The surface that the antibody Fv covered on its target, a bacterial DUF1883 domain-containing protein, centred on a glycine-rich loop and the strand that follows it, together with residues near the amino terminus. It offered exposed backbone, charges of both signs and a small hydrophobic patch. All structures and effects described here were computed, with each outcome decided by a prediction of the interface and none by experiment.

The target sequence was: MQHIHAREWLDAGNRVRVDCDHQCNVLVMDDHNYSLYRRGQSFRHFGGFFKRLPAVVSVPNGGNWNTVIDLGGGRANIRYAINYLN

The starting design was: VH: QVQLVESGGGVVRPGRSLRLSCAASGFTFSDYNMNWVRQAPGKGLEWVAYISSVWNVKYYRDSVKGRFTISRDDSKNTLYLQMNSLRTEDTAVYYCARDSLVPTPDGFAYYVMDVWGLGTTVTVSS VL: DIVMTQSPLSLSVTPGEPASISCRSSQSLLKNKVYNLLDWYLQKPGHSPQLLIYLASNRFSGVPDRFSGSGSGTEYTLKISRVEAEDVGVYYCMQNLDIKHTFGQGTKLEIK

Residues are numbered sequentially along each chain, not by an antibody scheme. In the starting model, the heavy-chain CDR-H3 ran alongside target residues R75 to Y80, the heavy-chain CDR-H2 met the loop around target G73, and the light-chain loops reached target D21, R75 and N77. Each mutant was built on, and compared with, the working design, meaning the best design up to that point.

Against the target, the heavy-chain L101->K mutant was predicted to perform worse than the starting design. The leucine, in CDR-H3, had only grazed target Q2, H3 and I4, and the lysine mutant could not be placed reliably. A charge may have been unwelcome beside the nonpolar I4, although such faint contacts explain little.

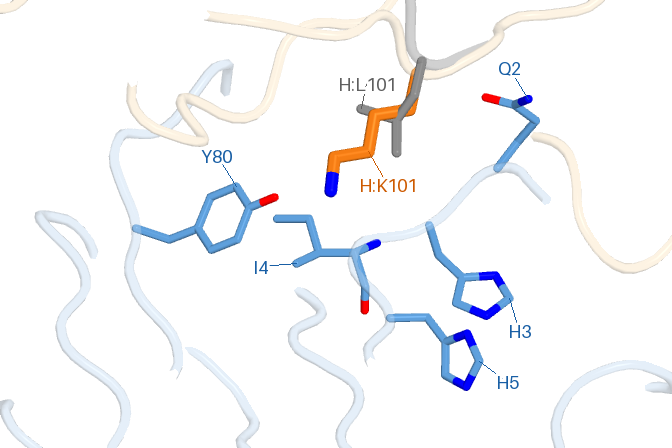
Heavy-chain L101->K, laid onto the earlier pose near target Q2, H3 and I4, with the old side chain in gray, the new one in orange and target residues in blue. These views use one predicted model apiece and draw its polar contacts as dashes; the text counts only contacts that most of the models share.

Once light-chain N32->F was introduced, the modelled binder held the target more loosely. The asparagine, in CDR-L1, had formed a hydrogen bond with target D21, whereas the mutant had no well-defined binding mode. Phenylalanine cannot donate that bond, and its ring probably made a poor neighbour for the carboxylate.

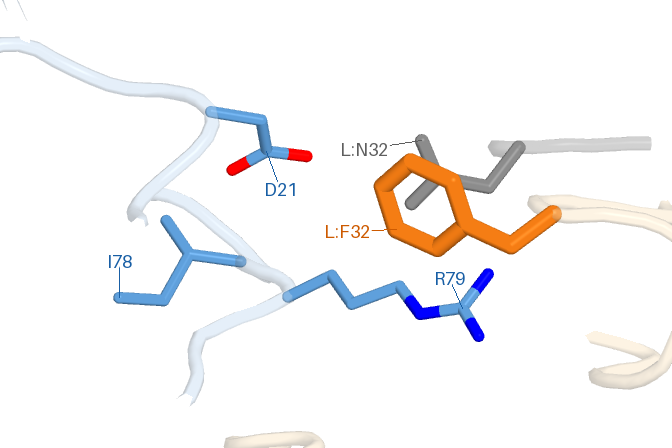
Light-chain N32->F beside target D21, I78 and R79.

For the heavy-chain P103->I mutant, binding was expected to be stronger than that of the working design. The proline, in CDR-H3, had made no persistent contact with the target, but isoleucine rested against target I4 and Y80. Its branched aliphatic side chain appeared to reach a hydrophobic patch that the compact proline ring had missed. This mutant became the working design.

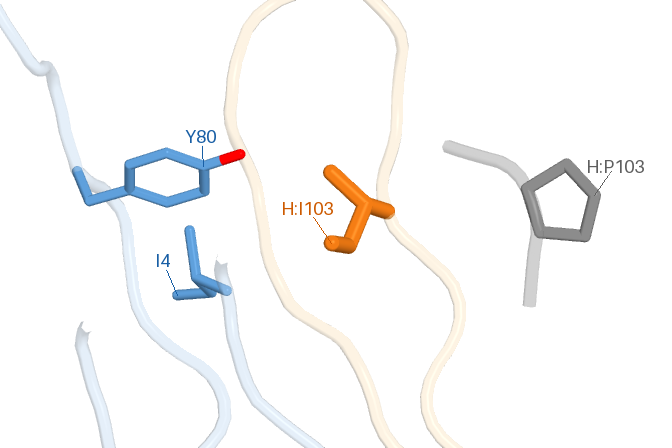
Heavy-chain P103->I with target I4 and Y80, the old binder laid onto the new pose.

With heavy-chain F108->Q, the predicted grip on the target was far worse. The CDR-H3 phenylalanine had lain across target N77, I78 and R79, and with glutamine the arrangement of the complex became uncertain. A broad, flat ring can cover backbone and the aliphatic parts of polar side chains, which a flexible amide presumably did much less well.

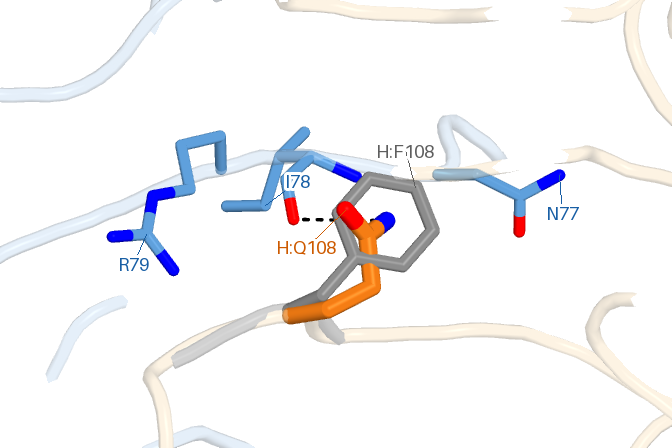
Heavy-chain F108->Q alongside target N77, I78 and R79.

Light-chain K31->N seemed, in the prediction, to hurt binding severely. This CDR-L1 lysine had formed a salt bridge with target D21, and no dependable complex emerged after its replacement. Asparagine is both shorter and neutral, so the loss of charge, of reach or of both could have been responsible.

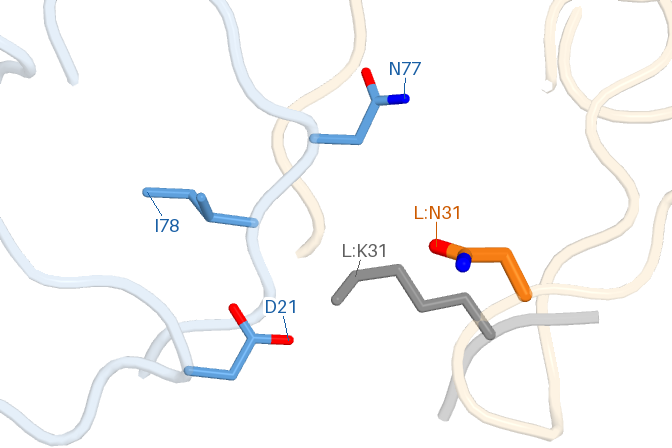
Light-chain K31->N with target D21, N77 and I78.

For the heavy-chain I103->W mutant, binding probably deteriorated, according to the model. Isoleucine had fitted against target I4 and Y80, while the tryptophan mutant could not be positioned with confidence. Taken with the proline result, this suggested that the patch suited a medium-sized hydrophobic group and could not readily accommodate an indole. Isoleucine was retained.

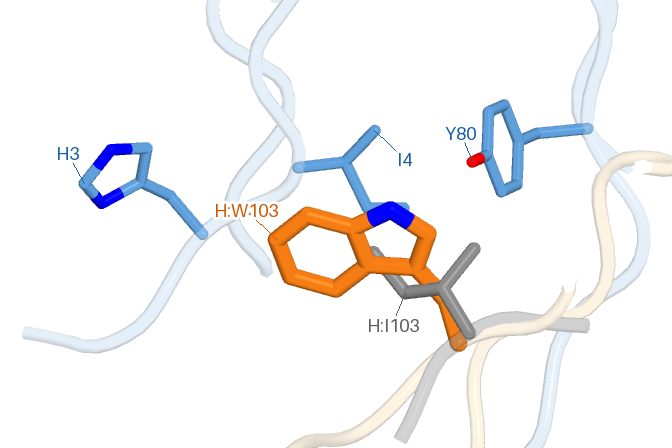
Heavy-chain I103->W near target H3, I4 and Y80.

Against the target, heavy-chain G107->F was computed to perform far worse than the working design. The glycine had joined the CDR-H3 backbone to that of target Y80 through a hydrogen bond, and the mutant's placement was unresolved. Phenylalanine has the same backbone groups, so the likely difficulty was a lack of room for its ring, or a local conformation that only glycine adopts easily.

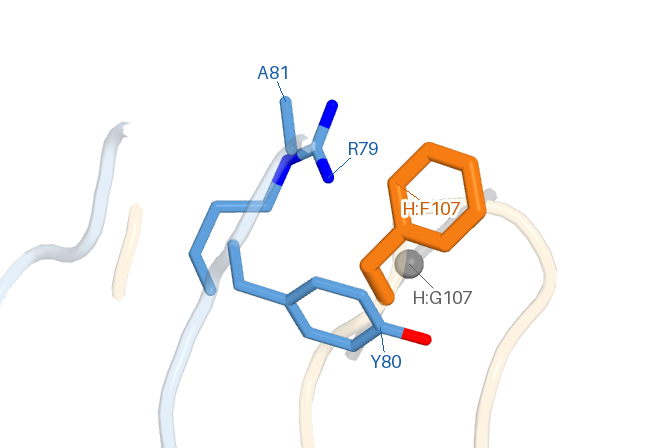
Heavy-chain G107->F laid onto the earlier pose, with target R79, Y80 and A81.

Once heavy-chain D99->N was made, the binder was predicted to bind much more loosely. The CDR-H3 aspartate had formed a salt bridge with target R75, and the asparagine mutant gave no trustworthy bound structure. Because this substitution nearly preserves size and shape, it pointed to the negative charge as the property that mattered opposite the arginine.

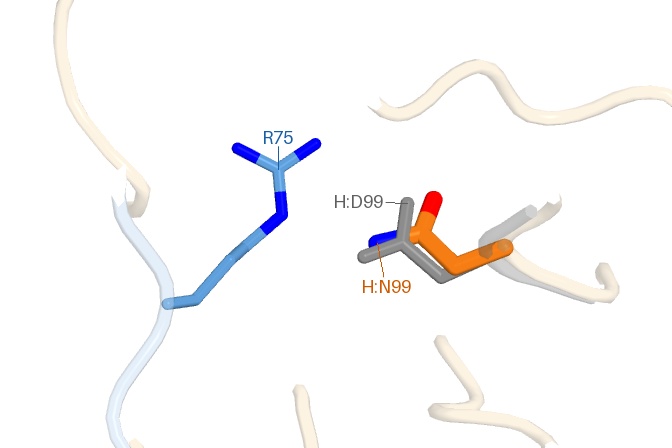
Heavy-chain D99->N laid onto the earlier pose, with target R75.

For light-chain I99->L, the expected binding was on par with that of the working design. Both side chains, in CDR-L3, leaned against target R75. The two isomers apparently supplied equivalent nonpolar surface despite their different branching, and the working design kept its isoleucine.

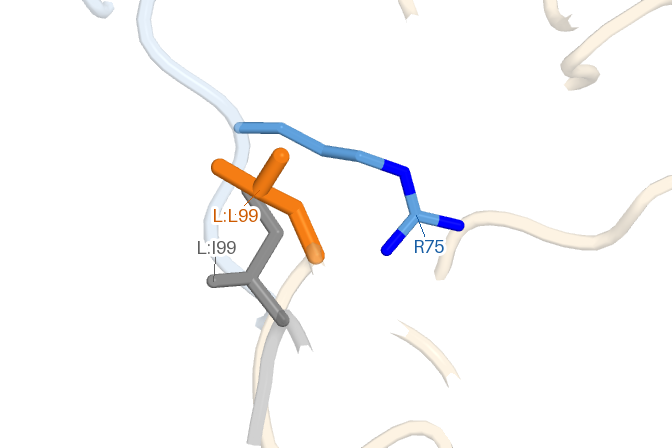
Light-chain I99->L next to target R75.

With heavy-chain W55->S, the modelled binder gripped the target far better. The CDR-H2 tryptophan had pressed on target G72 and G73, whereas serine made no lasting contact. Elsewhere, target R79 gained a salt bridge with heavy-chain D106 and a hydrogen bond with light-chain Y35. Heavy-chain V57 and A109 lost their packing against target G73 and Y80, respectively, and heavy-chain Y111 lost its backbone hydrogen bond to target R75. This exchange did not clearly account for so large a gain, but removing a bulky ring from beside the glycine loop may have let the binder settle more favourably. The substitution was carried forward.

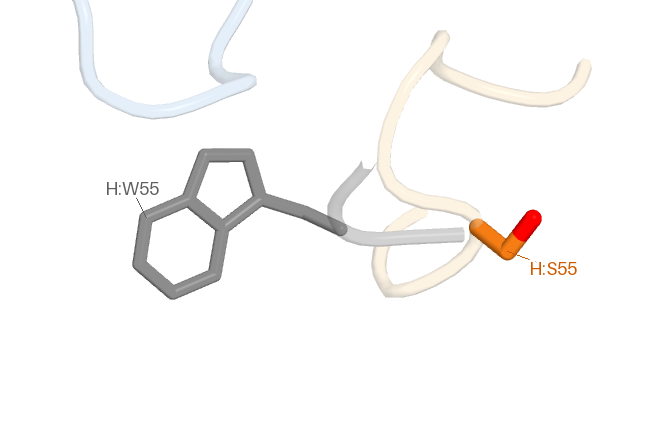
Heavy-chain W55->S, with the old binder laid onto the new pose and no target residue close enough to be drawn.

Light-chain H101->L appeared to help predicted binding greatly. At this CDR-L3 position, histidine and leucine alike only brushed target R75, so direct contact did not explain the result. Further away, heavy-chain Y50 gained a hydrogen bond to the backbone of target G73, heavy-chain V57 returned to that glycine, and heavy-chain V54 met target M1. The links from heavy-chain D106 and light-chain Y35 to target R79 disappeared. Leucine may have acted indirectly, by altering how the binder's own loops packed together. This mutant became the working design.

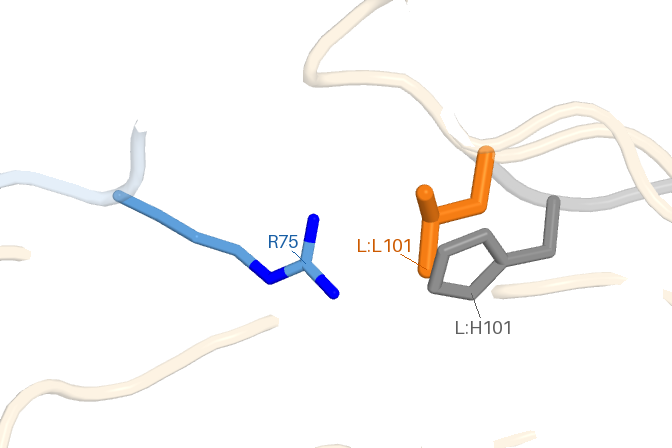
Light-chain H101->L near target R75.

For heavy-chain A109->K, the model indicated that binding probably deteriorated sharply. The CDR-H3 alanine had nestled against target I4 and Y80 while its backbone formed a hydrogen bond with that of target I78. With lysine, no convincing complex was obtained. A methyl group suits a tight hydrophobic space between paired backbones, where a long, charged side chain would plausibly clash or be stripped of water.

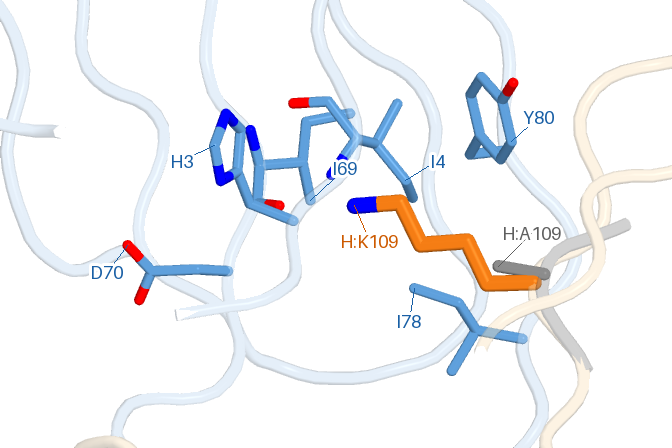
Heavy-chain A109->K laid onto the earlier pose, among target residues including I4, I78 and Y80.

Against the target, the light-chain N96->S mutant performed far worse than the working design in the prediction. The CDR-L3 asparagine had used its side chain to form hydrogen bonds with both target R75 and N77. Serine kept the bond to R75 and a backbone bond to N77, but lost the side-chain bond to N77. Light-chain L37 also came against target N77, and light-chain Y35 left target R79. The short hydroxyl side chain seemed unable to bridge the two target residues as the amide had.

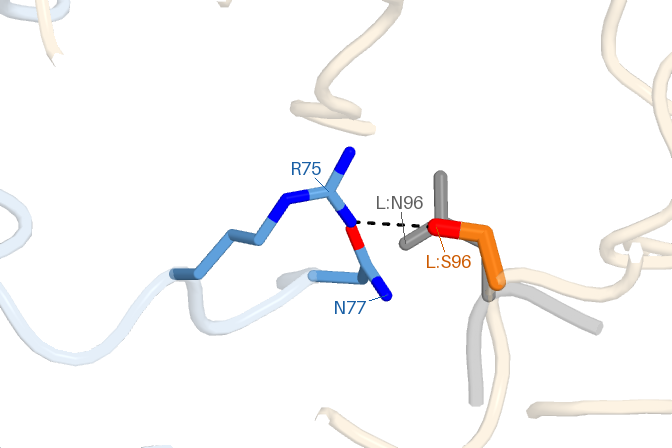
Light-chain N96->S with target R75 and N77.

Once heavy-chain F108->I was in place, the computed binding was looser. Where phenylalanine had covered target N77, I78 and R79, isoleucine merely skimmed I78, R79 and Y80. Around target D21, the salt bridge from light-chain K31 gave way to packing by light-chain N32 and a hydrogen bond from light-chain Y35. Light-chain V34 replaced N32 against target R79, and heavy-chain Y111 lost its backbone bond to target R75. Hydrophobicity alone therefore seemed insufficient without the breadth of the ring.

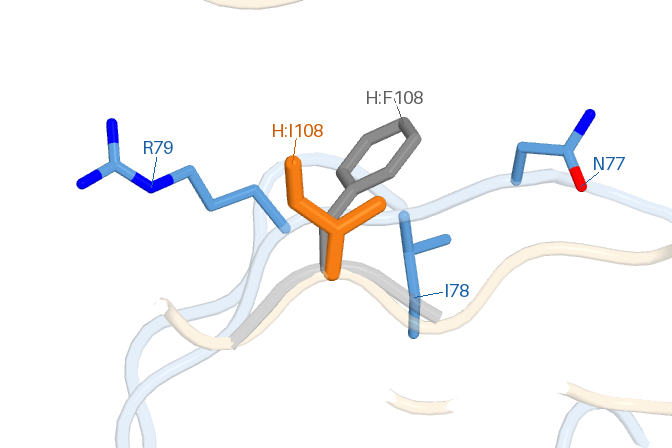
Heavy-chain F108->I beside target N77, I78 and R79.

For heavy-chain F108->S, binding was expected to be much weaker than that of the working design. The ring's contacts with target N77, I78 and R79 gave way to a complex too uncertain to interpret. Both polar replacements at this position had thus cost more than isoleucine, consistent with a need for a large nonpolar surface, although glutamine had been tested in an earlier working design.

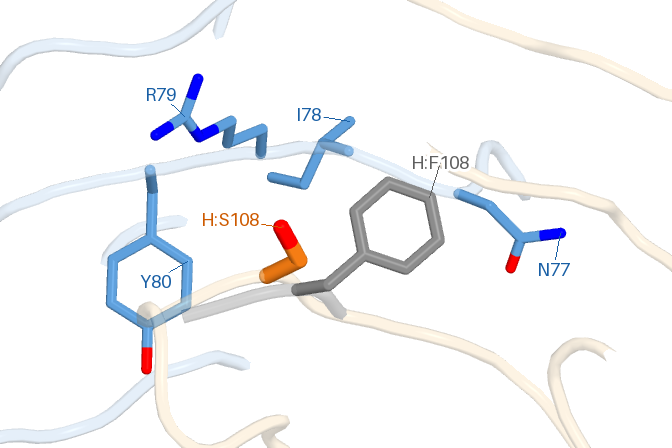
Heavy-chain F108->S with target N77, I78, R79 and Y80.

With heavy-chain Y111->D, the binder's predicted hold on the target was far poorer. The CDR-H3 tyrosine had lain against target R75 and A76, with backbone hydrogen bonds to R75 and N77. Aspartate still touched R75 and A76, kept the bond to N77 and added one to the A76 backbone, but lost the bond to R75. New hydrogen bonds joined heavy-chain N35 to target R75 and the backbones of heavy-chain A109 and target N77, while light-chain N32 and Y35 lost their packing against target R79. The added bonds probably could not repay the loss of the ring and the cost of burying a carboxylate.

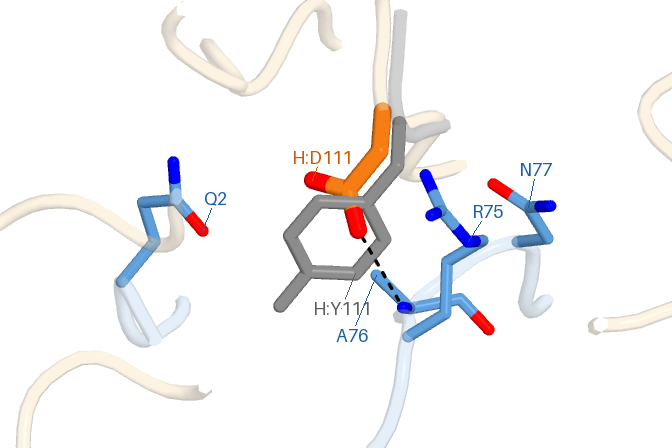
Heavy-chain Y111->D among target Q2, R75, A76 and N77.

The best design overall carried heavy-chain P103->I + heavy-chain W55->S + light-chain H101->L, and it was predicted to bind far better than the start, through a confidently modelled interface.

Its sequence was: VH: QVQLVESGGGVVRPGRSLRLSCAASGFTFSDYNMNWVRQAPGKGLEWVAYISSVSNVKYYRDSVKGRFTISRDDSKNTLYLQMNSLRTEDTAVYYCARDSLVITPDGFAYYVMDVWGLGTTVTVSS VL: DIVMTQSPLSLSVTPGEPASISCRSSQSLLKNKVYNLLDWYLQKPGHSPQLLIYLASNRFSGVPDRFSGSGSGTEYTLKISRVEAEDVGVYYCMQNLDIKLTFGQGTKLEIK

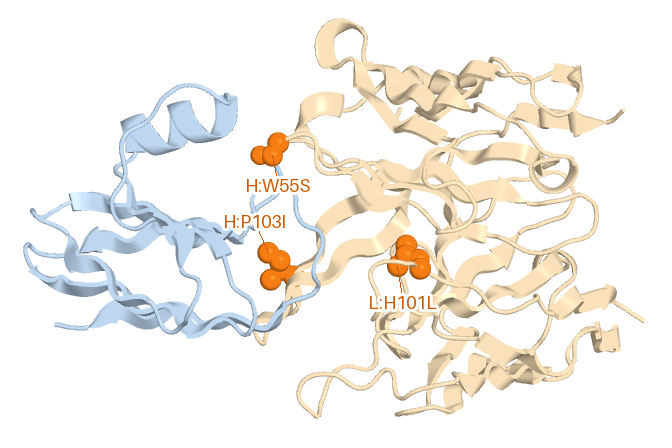
The whole final complex, with the target in pale blue, the binder in pale orange and side chains that differ from the start as orange spheres.

Taken together, the predictions favoured a binder whose CDR-H3 paired with the backbone of target I78 and Y80. This called for small residues at heavy-chain G107 and A109, aromatic rings at heavy-chain F108 and Y111, and a medium-sized aliphatic side chain at heavy-chain position 103, against target I4 and Y80. The favoured polar partners were an acid at heavy-chain D99 for target R75, a base and an amide at light-chain K31 and N32 for target D21, and an amide at light-chain N96 spanning target R75 and N77. Leucine was preferred at position 101 of each antibody chain, while either isoleucine or leucine served at light-chain position 99. The predictions disfavoured neutralising either salt bridge, placing tryptophan against the target's glycine loop or hydrophobic patch, and introducing bulk or charge where the two backbones met.